Student: The target is RNA pyrophosphohydrolase, with this sequence: MKKGIDYPGVTVVFMCHDGEGNFLLHKRSNQCRDEHGRWDAGGGGLDFGIGVVETLKKEITEEFSTDVLDHKFLGYRDVHREHEGNKTHWISLDFLVCVDRNKVVNNEPHKFDEMGWFKWGRIPRTKTFSVP

The starting design is an 86-residue minibinder: MEYQKFLEEARNELTEAFNKGFNIDVLYFLIKLAMIGFLNELEELESEEEKKQLKKEFRELMEELEEEYPEYKELFESFDFDSFLN

Structure prediction before any mutation:
Amino acid sequence: MKKGIDYPGVTVVFMCHDGEGNFLLHKRSNQCRDEHGRWDAGGGGLDFGIGVVETLKKEITEEFSTDVLDHKFLGYRDVHREHEGNKTHWISLDFLVCVDRNKVVNNEPHKFDEMGWFKWGRIPRTKTFSVP
Amino acid sequence: MEYQKFLEEARNELTEAFNKGFNIDVLYFLIKLAMIGFLNELEELESEEEKKQLKKEFRELMEELEEEYPEYKELFESFDFDSFLN
Repeated sequence: MKKGIDYPGVTVVFMCHDGEGNFLLHKRSNQCRDEHGRWDAGGGGLDFGIGVVETLKKEITEEFSTDVLDHKFLGYRDVHREHEGNKTHWISLDFLVCVDRNKVVNNEPHKFDEMGWFKWGRIPRTKTFSVP
Repeated sequence: MEYQKFLEEARNELTEAFNKGFNIDVLYFLIKLAMIGFLNELEELESEEEKKQLKKEFRELMEELEEEYPEYKELFESFDFDSFLN
């Protein structure tokens, strides 16, 4: 059985930030789409037996080689798309993730051509990552 | 009015993001961030009349952006702004 095709898949989708209004995006490497290259957020599907927050942390480590300092659940979405002629259905669990900007590395350079930090002026700036 | 500056900045930032062609998930997050900013502005108001006006203007902003960017109509409609603003 194939996740998202034969039954609904579950994925995390996240946008990383530094707690100061700067948001991390990456540009997908898509040779067929160079003129339409798009900045994207991160994400990854849940595997059987791995929890939501554990998956979130795993994906941040795999994509950016850094720790999740804090996370905020924003809600869920039904995502209906098409992949290779098959209709897909994913439940997206959406997160803001606080990271240390100085520790972020593009750990998937074959998937992402570059990373960029984008300032967002009306994002709540009272949220900083907690340090015990 | 301080919240009118918020509305203008949200319009400008969302417009820039739509014109840059960010992935749909990024655009979704940016609208969610604008909604969080709206809630923060609403909490700073003491007058129920001002709160009512801010809600009206935020709805108008979202409707204007949806009209300006018809390619993102389904994205805007995926939010339940009527429930959110009531």

Where do they meet?

Tutor: Every structure and binding effect here is computed, not measured. The target offers a hydrophobic patch of strand residues, including Met15, Leu25, Leu74, Leu96 and Phe118, bordered by Trp39 and Trp120 in loops. Its charged residues at the site include Asp40, Arg77, Arg81, Asp94 and Arg122.

The binder's second helix lays Val26, Phe29, Leu30 and Leu33 across this surface. The preceding loop runs along target Trp39, and the first helix reaches target Trp120 and Arg122. Each design is compared with the best so far, the baseline.

Student: Compare the Phe22Trp design with the starting baseline: which is predicted to bind more tightly?

Tutor: The baseline, by a wide margin. Phe22, in the binder's loop, nestles against target Leu25, Trp39 and Phe118. Tryptophan keeps the first two but trades target Phe118 for Trp120, which suggests that the larger ring cannot settle in the same place. Phe22 stays.

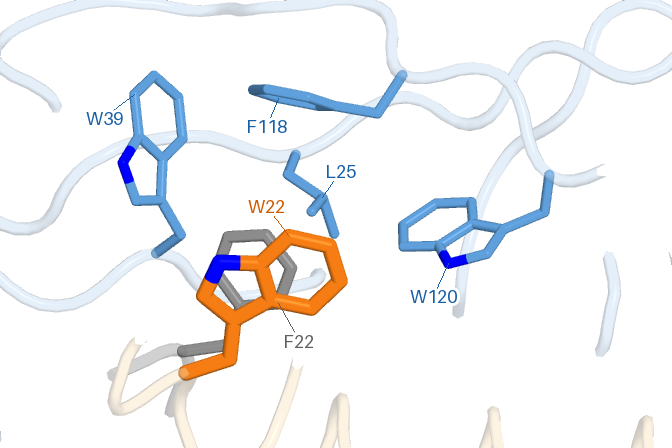
Phe22Trp beside target Leu25, Trp39, Phe118 and Trp120, with the old side chain gray, the new one orange and target residues blue. Throughout, dashed lines are the polar contacts of just the one model drawn; the text follows the consensus of the predictions, so the two can differ.

Student: I'd welcome your opinion on whether Asn23Ser pushes affinity up or down.

Tutor: Up, in the prediction. At this binder loop position, both residues form a backbone hydrogen bond with target Trp39 and rest against target Asp40. Serine adds a hydrogen bond to that aspartate, a natural partner for a small hydroxyl. This probably outweighs the loss of the bond from binder Gly21 to target Arg38. Ser23 enters the baseline.

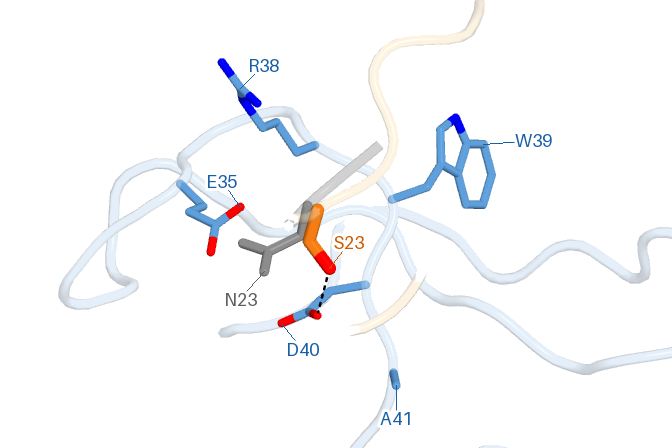
Asn23Ser with target Glu35, Arg38, Trp39, Asp40 and Ala41.

Student: Does Thr15Lys improve complementarity at the interface?

Tutor: No, predicted binding is about the same. Neither residue at this first-helix position has lasting contact with the target. Elsewhere, binder Glu9 pairs with target Arg122 and binder Gly21 bonds to target Arg38, without evident benefit. Thr15 stays.

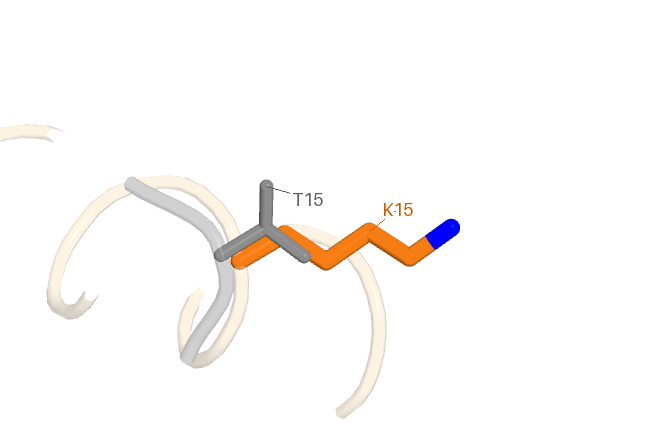
Thr15Lys, with no target residue near enough to draw.

Student: Describe the change in predicted affinity from Ser23Lys.

Tutor: It falls. Lysine keeps the loop's backbone bond to target Trp39 and forms salt bridges with target Glu35 and Asp40. However, it gives up serine's hydrogen bond and brings a positive charge near target Arg28, while binder Phe29 loses touch with target Ala41 and Leu96. The new salt bridges apparently cannot repay those costs, so Ser23 remains.

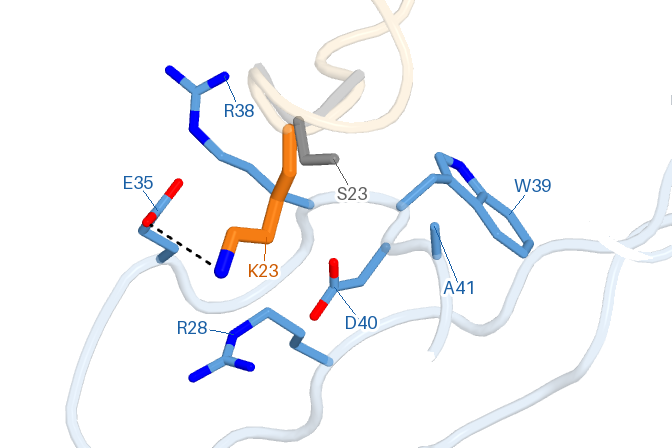
Ser23Lys among target Arg28, Glu35, Arg38, Trp39 and Asp40.

Student: Which is expected to bind more tightly, the Tyr28Lys design or the baseline?

Tutor: The baseline, by far. Tyr28, on the binder's second helix, leans on target Arg77 and Asp94. With lysine, the binder cannot be placed reliably, so there are no new contacts to interpret. Repulsion from that arginine is plausible, but only an inference. The edit is dropped.

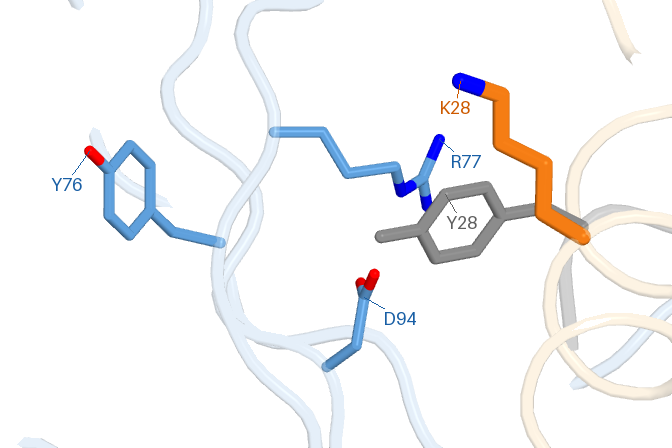
Tyr28Lys with target Tyr76, Arg77 and Asp94.

Student: Would you expect Val26Trp to move affinity up or down?

Tutor: Sharply down, according to the prediction. Val26, on the binder's second helix, fits against target Leu25, Asp40 and Ala41. The tryptophan design has no dependable bound arrangement. Most likely a space that suits valine cannot take a bulky double ring, and Val26 is kept.

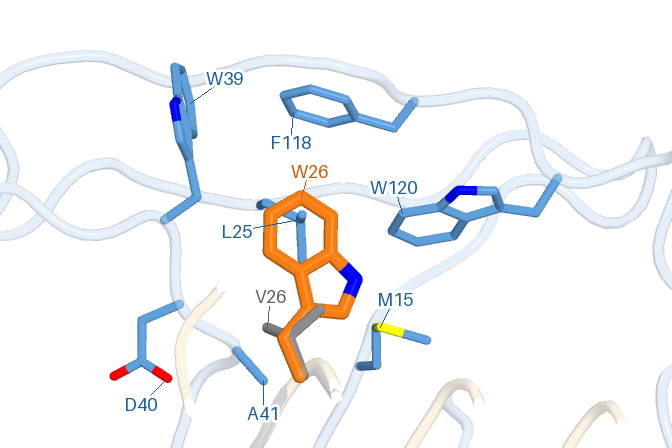
Val26Trp laid onto the earlier design's pose, with target Met15, Leu25, Trp39, Asp40 and Ala41.

Student: Does Phe29Ile make for a better fit with the target?

Tutor: Yes, predicted binding improves. Phenylalanine on the second helix spreads over target residues including Val13, Met15, Leu74 and Asp94, whereas isoleucine touches only target Met15. Meanwhile, binder Leu33 exchanges target Phe129 for Leu74, and binder Glu9 forms its salt bridge with target Arg122.

The reduced contact at position 29 does not explain the gain. Perhaps a smaller hydrophobic side chain lets the helix seat more comfortably. Ile29 joins Ser23 in the baseline.

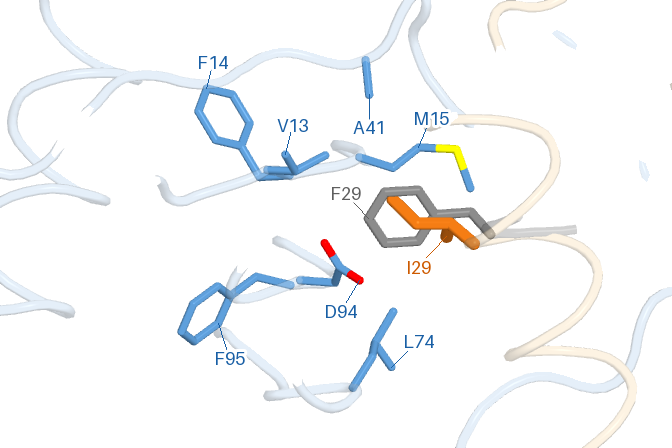
Phe29Ile with target Val13, Met15, Ala41, Leu74 and Asp94.

Student: What happens to predicted affinity with Lys32Glu?

Tutor: It drops. Lys32, on the binder's second helix, lies against target Leu74. Glutamate keeps that contact but also meets target Asp94, putting two negative charges together. Their repulsion is the likely cost, even though binder Ile29 gains contact with the same aspartate. Lys32 stays.

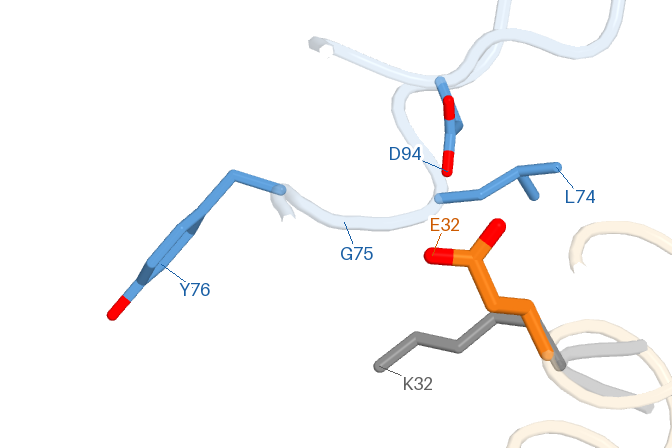
Lys32Glu with target Leu74, Gly75, Tyr76 and Asp94.

Student: Compare a design combining Phe22Leu, Ile36Val and Glu44Gly with the baseline. Which binds more tightly?

Tutor: The baseline is predicted to. In the binder's loop, Leu22 retains target Trp39 and Trp120 but misses Leu25 and Phe118. On its second helix, Val36 only grazes target Thr128, where isoleucine rests on target Thr126. Position 44 has no persistent contact either way.

Binder Lys32 and Leu33 also stop packing against target Leu74, though the lysine now bonds to its backbone. Poorer filling at position 22 is a reasonable suspect, but the edits cannot be separated. None is kept.

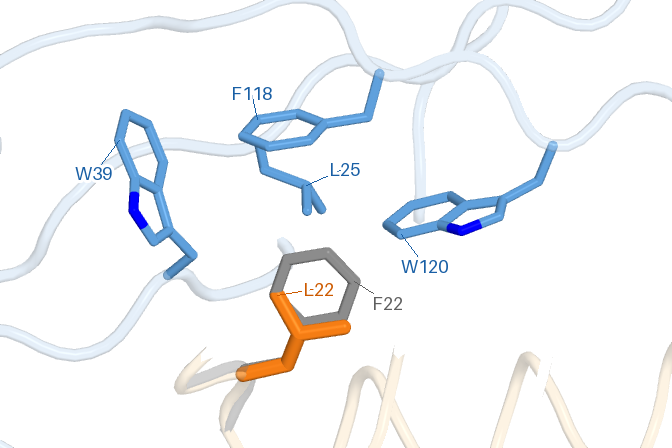
Phe22Leu with target Leu25, Trp39, Phe118 and Trp120.

Student: In your view, does Asn86Ser push affinity up or down?

Tutor: Neither direction, the prediction suggests. This is the binder's last residue, and neither asparagine nor serine engages the target steadily. The baseline is unchanged.

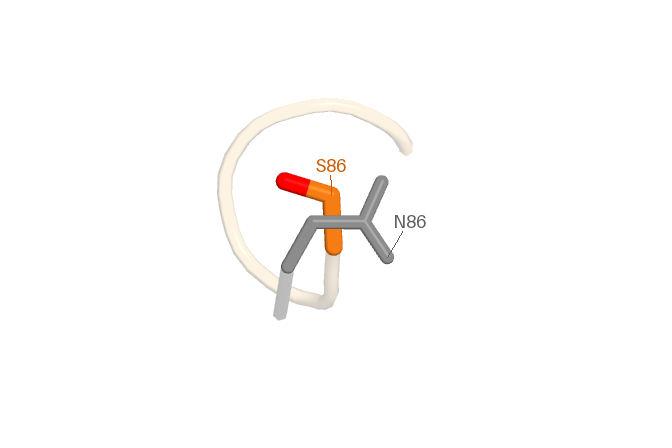
Asn86Ser, with no target residue within drawing range.

Student: Does Glu9Gln improve complementarity?

Tutor: No, modelled binding is essentially unchanged. Glutamine on the first helix still lies against target Arg122 but lacks the charge for glutamate's salt bridge. Binder Leu33 also picks up target Leu96. That bridge comes and goes between designs and seems to contribute little. Glu9 stays.

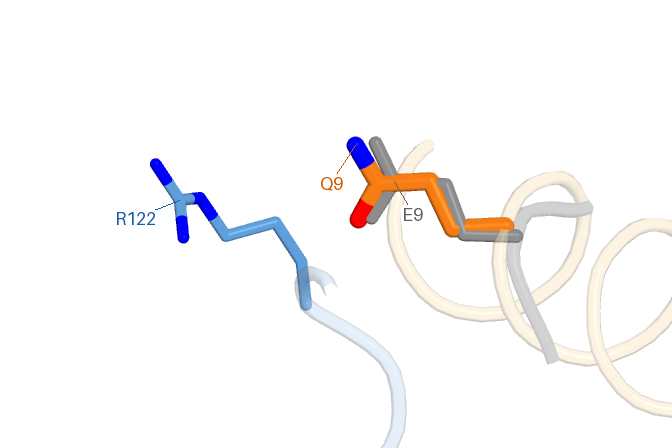
Glu9Gln beside target Arg122.

Student: Describe the change in predicted affinity from Ala17Ile, Lys20Leu and Ile24Val together.

Tutor: It holds steady. On the binder's first helix, Ile17 presses on target Trp120, which alanine only brushes. Leu20, however, gives up lysine's contacts with target Phe118 and Trp120 and just skims target Trp39. On the second helix, Val24 preserves the backbone hydrogen bond to target Glu35. The salt bridge to target Arg122 passes from binder Glu9 to Glu13. Gains and losses may cancel, and none of these edits carries forward.

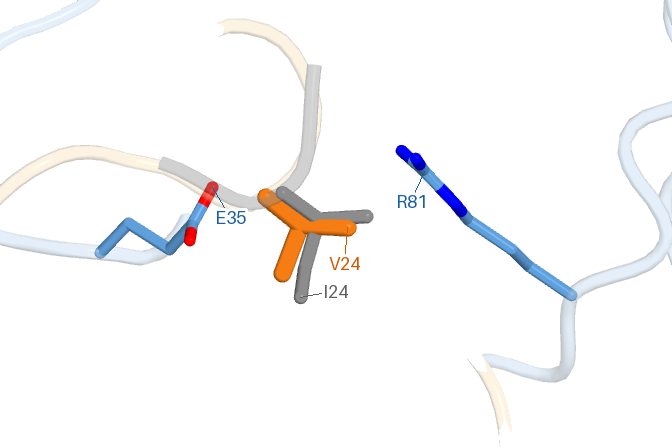
Ile24Val with target Glu35 and Arg81.

Student: Between the Tyr28Thr design and the baseline, which binds more tightly?

Tutor: Neither; they look equivalent in the prediction. Threonine touches target Arg77 just as tyrosine does, so the aromatic ring appears dispensable. Nearby, binder Ile29 reaches target Leu74, and binder Lys32 bonds to that leucine's backbone while approaching the like charge of target Arg77. Tyr28 remains.

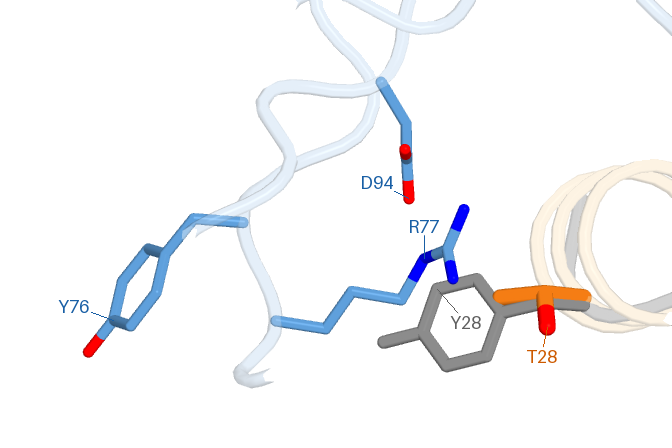
Tyr28Thr with target Tyr76, Arg77 and Asp94.

Student: And does Tyr28Leu send affinity up or down?

Tutor: Down, as modelled. Leucine also touches target Arg77, so that contact alone cannot explain it. Binder Ile29 gains target Leu74 and binder Lys32 pairs with target Asp94, but binder Glu9, Ile24 and Leu33 lose interactions with target Arg122, Glu35 and Leu74, respectively.

Tyrosine and threonine are both uncharged and carry a hydroxyl, a combination that leucine and lysine lack. That may suit this charged edge of the site. The baseline keeps Tyr28.

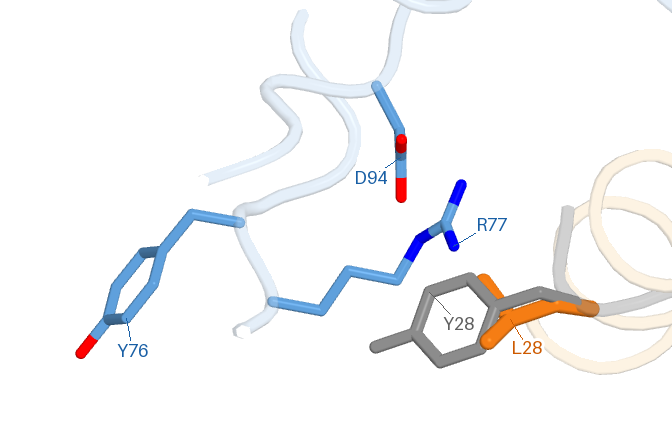
Tyr28Leu with target Tyr76, Arg77 and Asp94.

Student: Does Asn40Glu in the binder improve the match between the surfaces?

Tutor: No, computed binding stays about level. Asparagine on the second helix just reaches target Arg125, and glutamate makes similarly faint contact with target Pro124 and Thr128. Binder Leu33 gains target Leu96 and Pro124, while binder Lys32 loses target Leu74. The position seems too peripheral to matter much, and the edit is set aside.

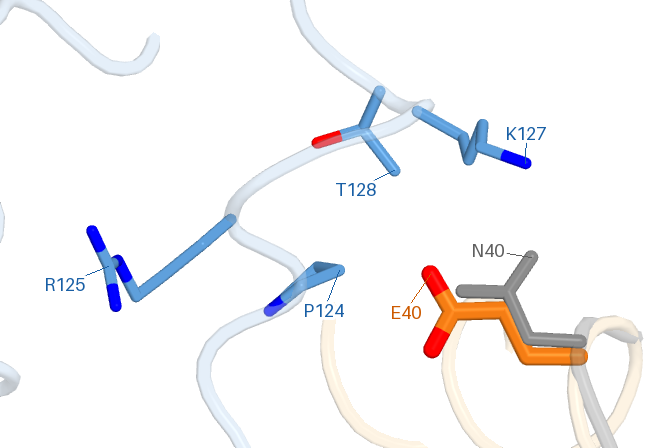
Asn40Glu with target Pro124, Arg125, Lys127 and Thr128.

Student: How does predicted affinity respond to Asp25Glu?

Tutor: It falls. Asp25, early in the binder's second helix, touches target Val13 and forms salt bridges with target Arg77 and Arg81, despite lying near target Asp40. Glutamate loses the Arg77 bridge and also comes near negatively charged target Glu35, to which binder Ile24 loses its backbone bond. The extra methylene probably carries the same charge to a less suitable spot. Asp25 stays.

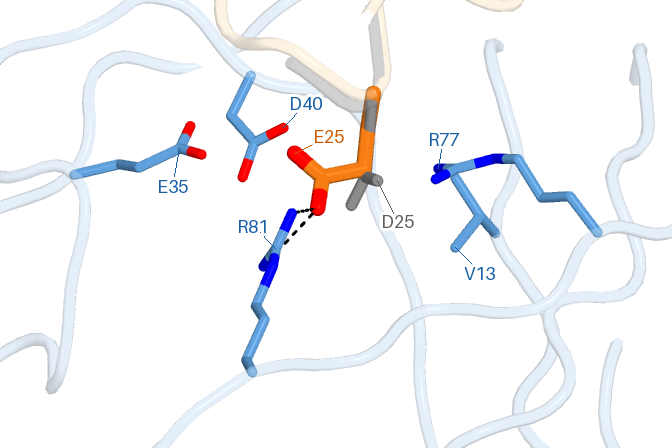
Asp25Glu among target Val13, Glu35, Asp40, Arg77 and Arg81.

Student: Set the Gly21Asp design against the baseline: which holds the target more tightly?

Tutor: They are predicted to be about equal. This binder loop residue bonds to target Trp39 backbone to backbone, which aspartate can do too. Elsewhere, binder Leu33 gains target Leu96 and binder Glu9 loses its bridge to target Arg122. Gly21 is retained.

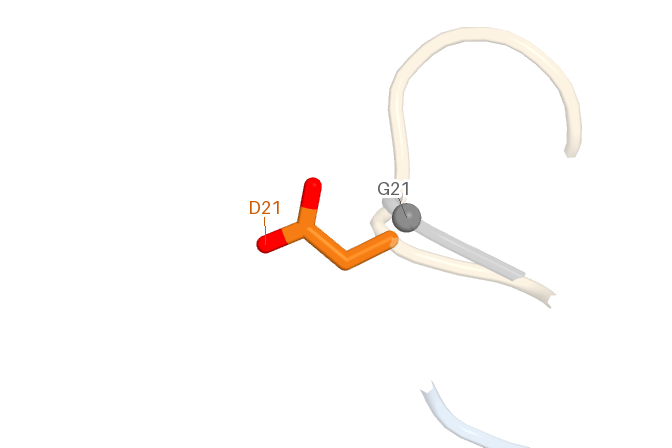
Gly21Asp, with no target residue close enough to be drawn.

Student: I'd like your opinion on whether Met1Pro, Ala10Val and Asn86Ser together push affinity up or down.

Tutor: Up, by the prediction. None of these positions, at the binder's two ends and in its first helix, makes sustained target contact before or after. Yet binder Leu14, Ile29 and Leu33 gain packing against target Trp120, Leu74 and Leu96, respectively, which hints at an indirect adjustment of the helices. Asn86Ser alone makes little difference, but that does not reveal which edit or combination is responsible. All three enter the baseline.

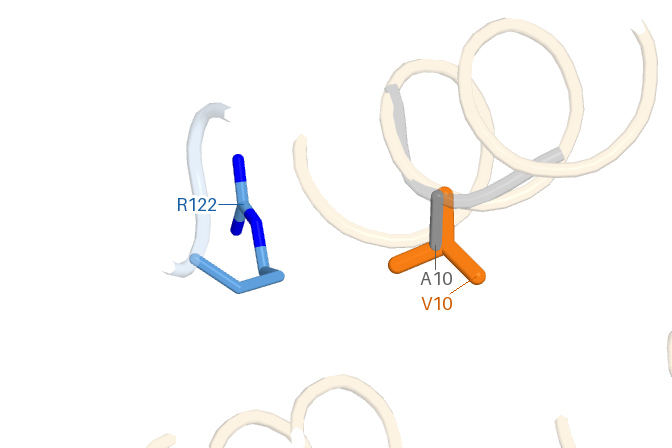
Ala10Val with target Arg122.

Student: Which design is best overall?

Tutor: That one, carrying Met1Pro, Ala10Val, Asn23Ser, Phe29Ile and Asn86Ser. It is predicted to bind far better than the starting design, and its interface is modelled with confidence.

Its sequence is: PEYQKFLEEVRNELTEAFNKGFSIDVLYILIKLAMIGFLNELEELESEEEKKQLKKEFRELMEELEEEYPEYKELFESFDFDSFLS

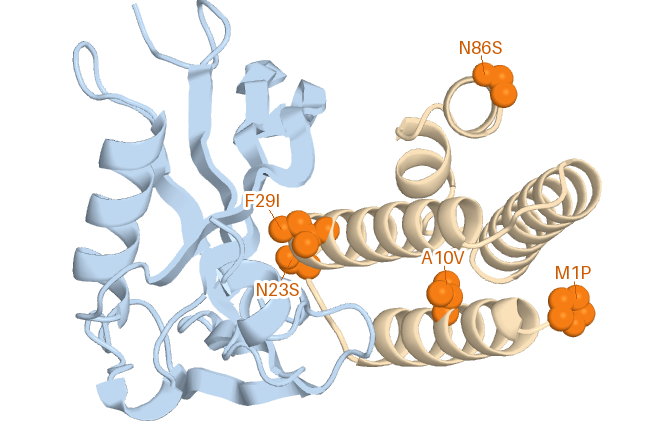
The whole final complex, with the target pale blue, the binder pale orange and side chains that differ from the start as orange spheres.

Student: So what does this target want from a binder?

Tutor: The predictions favor a closely fitted loop and second helix. In the binder's loop, they favor phenylalanine at 22 against target Leu25, Trp39 and Phe118, backbone bonds to target Trp39, and a small hydrogen-bonding serine at 23 beside target Asp40.

Along the helix, they favor a short aspartate at 25 between target Arg77 and Arg81, compact valine at 26, tyrosine or threonine at 28, and isoleucine over phenylalanine at 29. Binder Leu30, Lys32 and Leu33 extend the packing, while the first helix covers target Trp120 and Arg122.

They argue against tryptophan at binder positions 22 and 26, lysine at 23 and 28, leucine at 28, and glutamate at 25 and 32. Single edits at the fringe change predicted binding little, although a combination outside the interface can help. At the center, side-chain size and charge placement appear to matter more than simply adding contacts.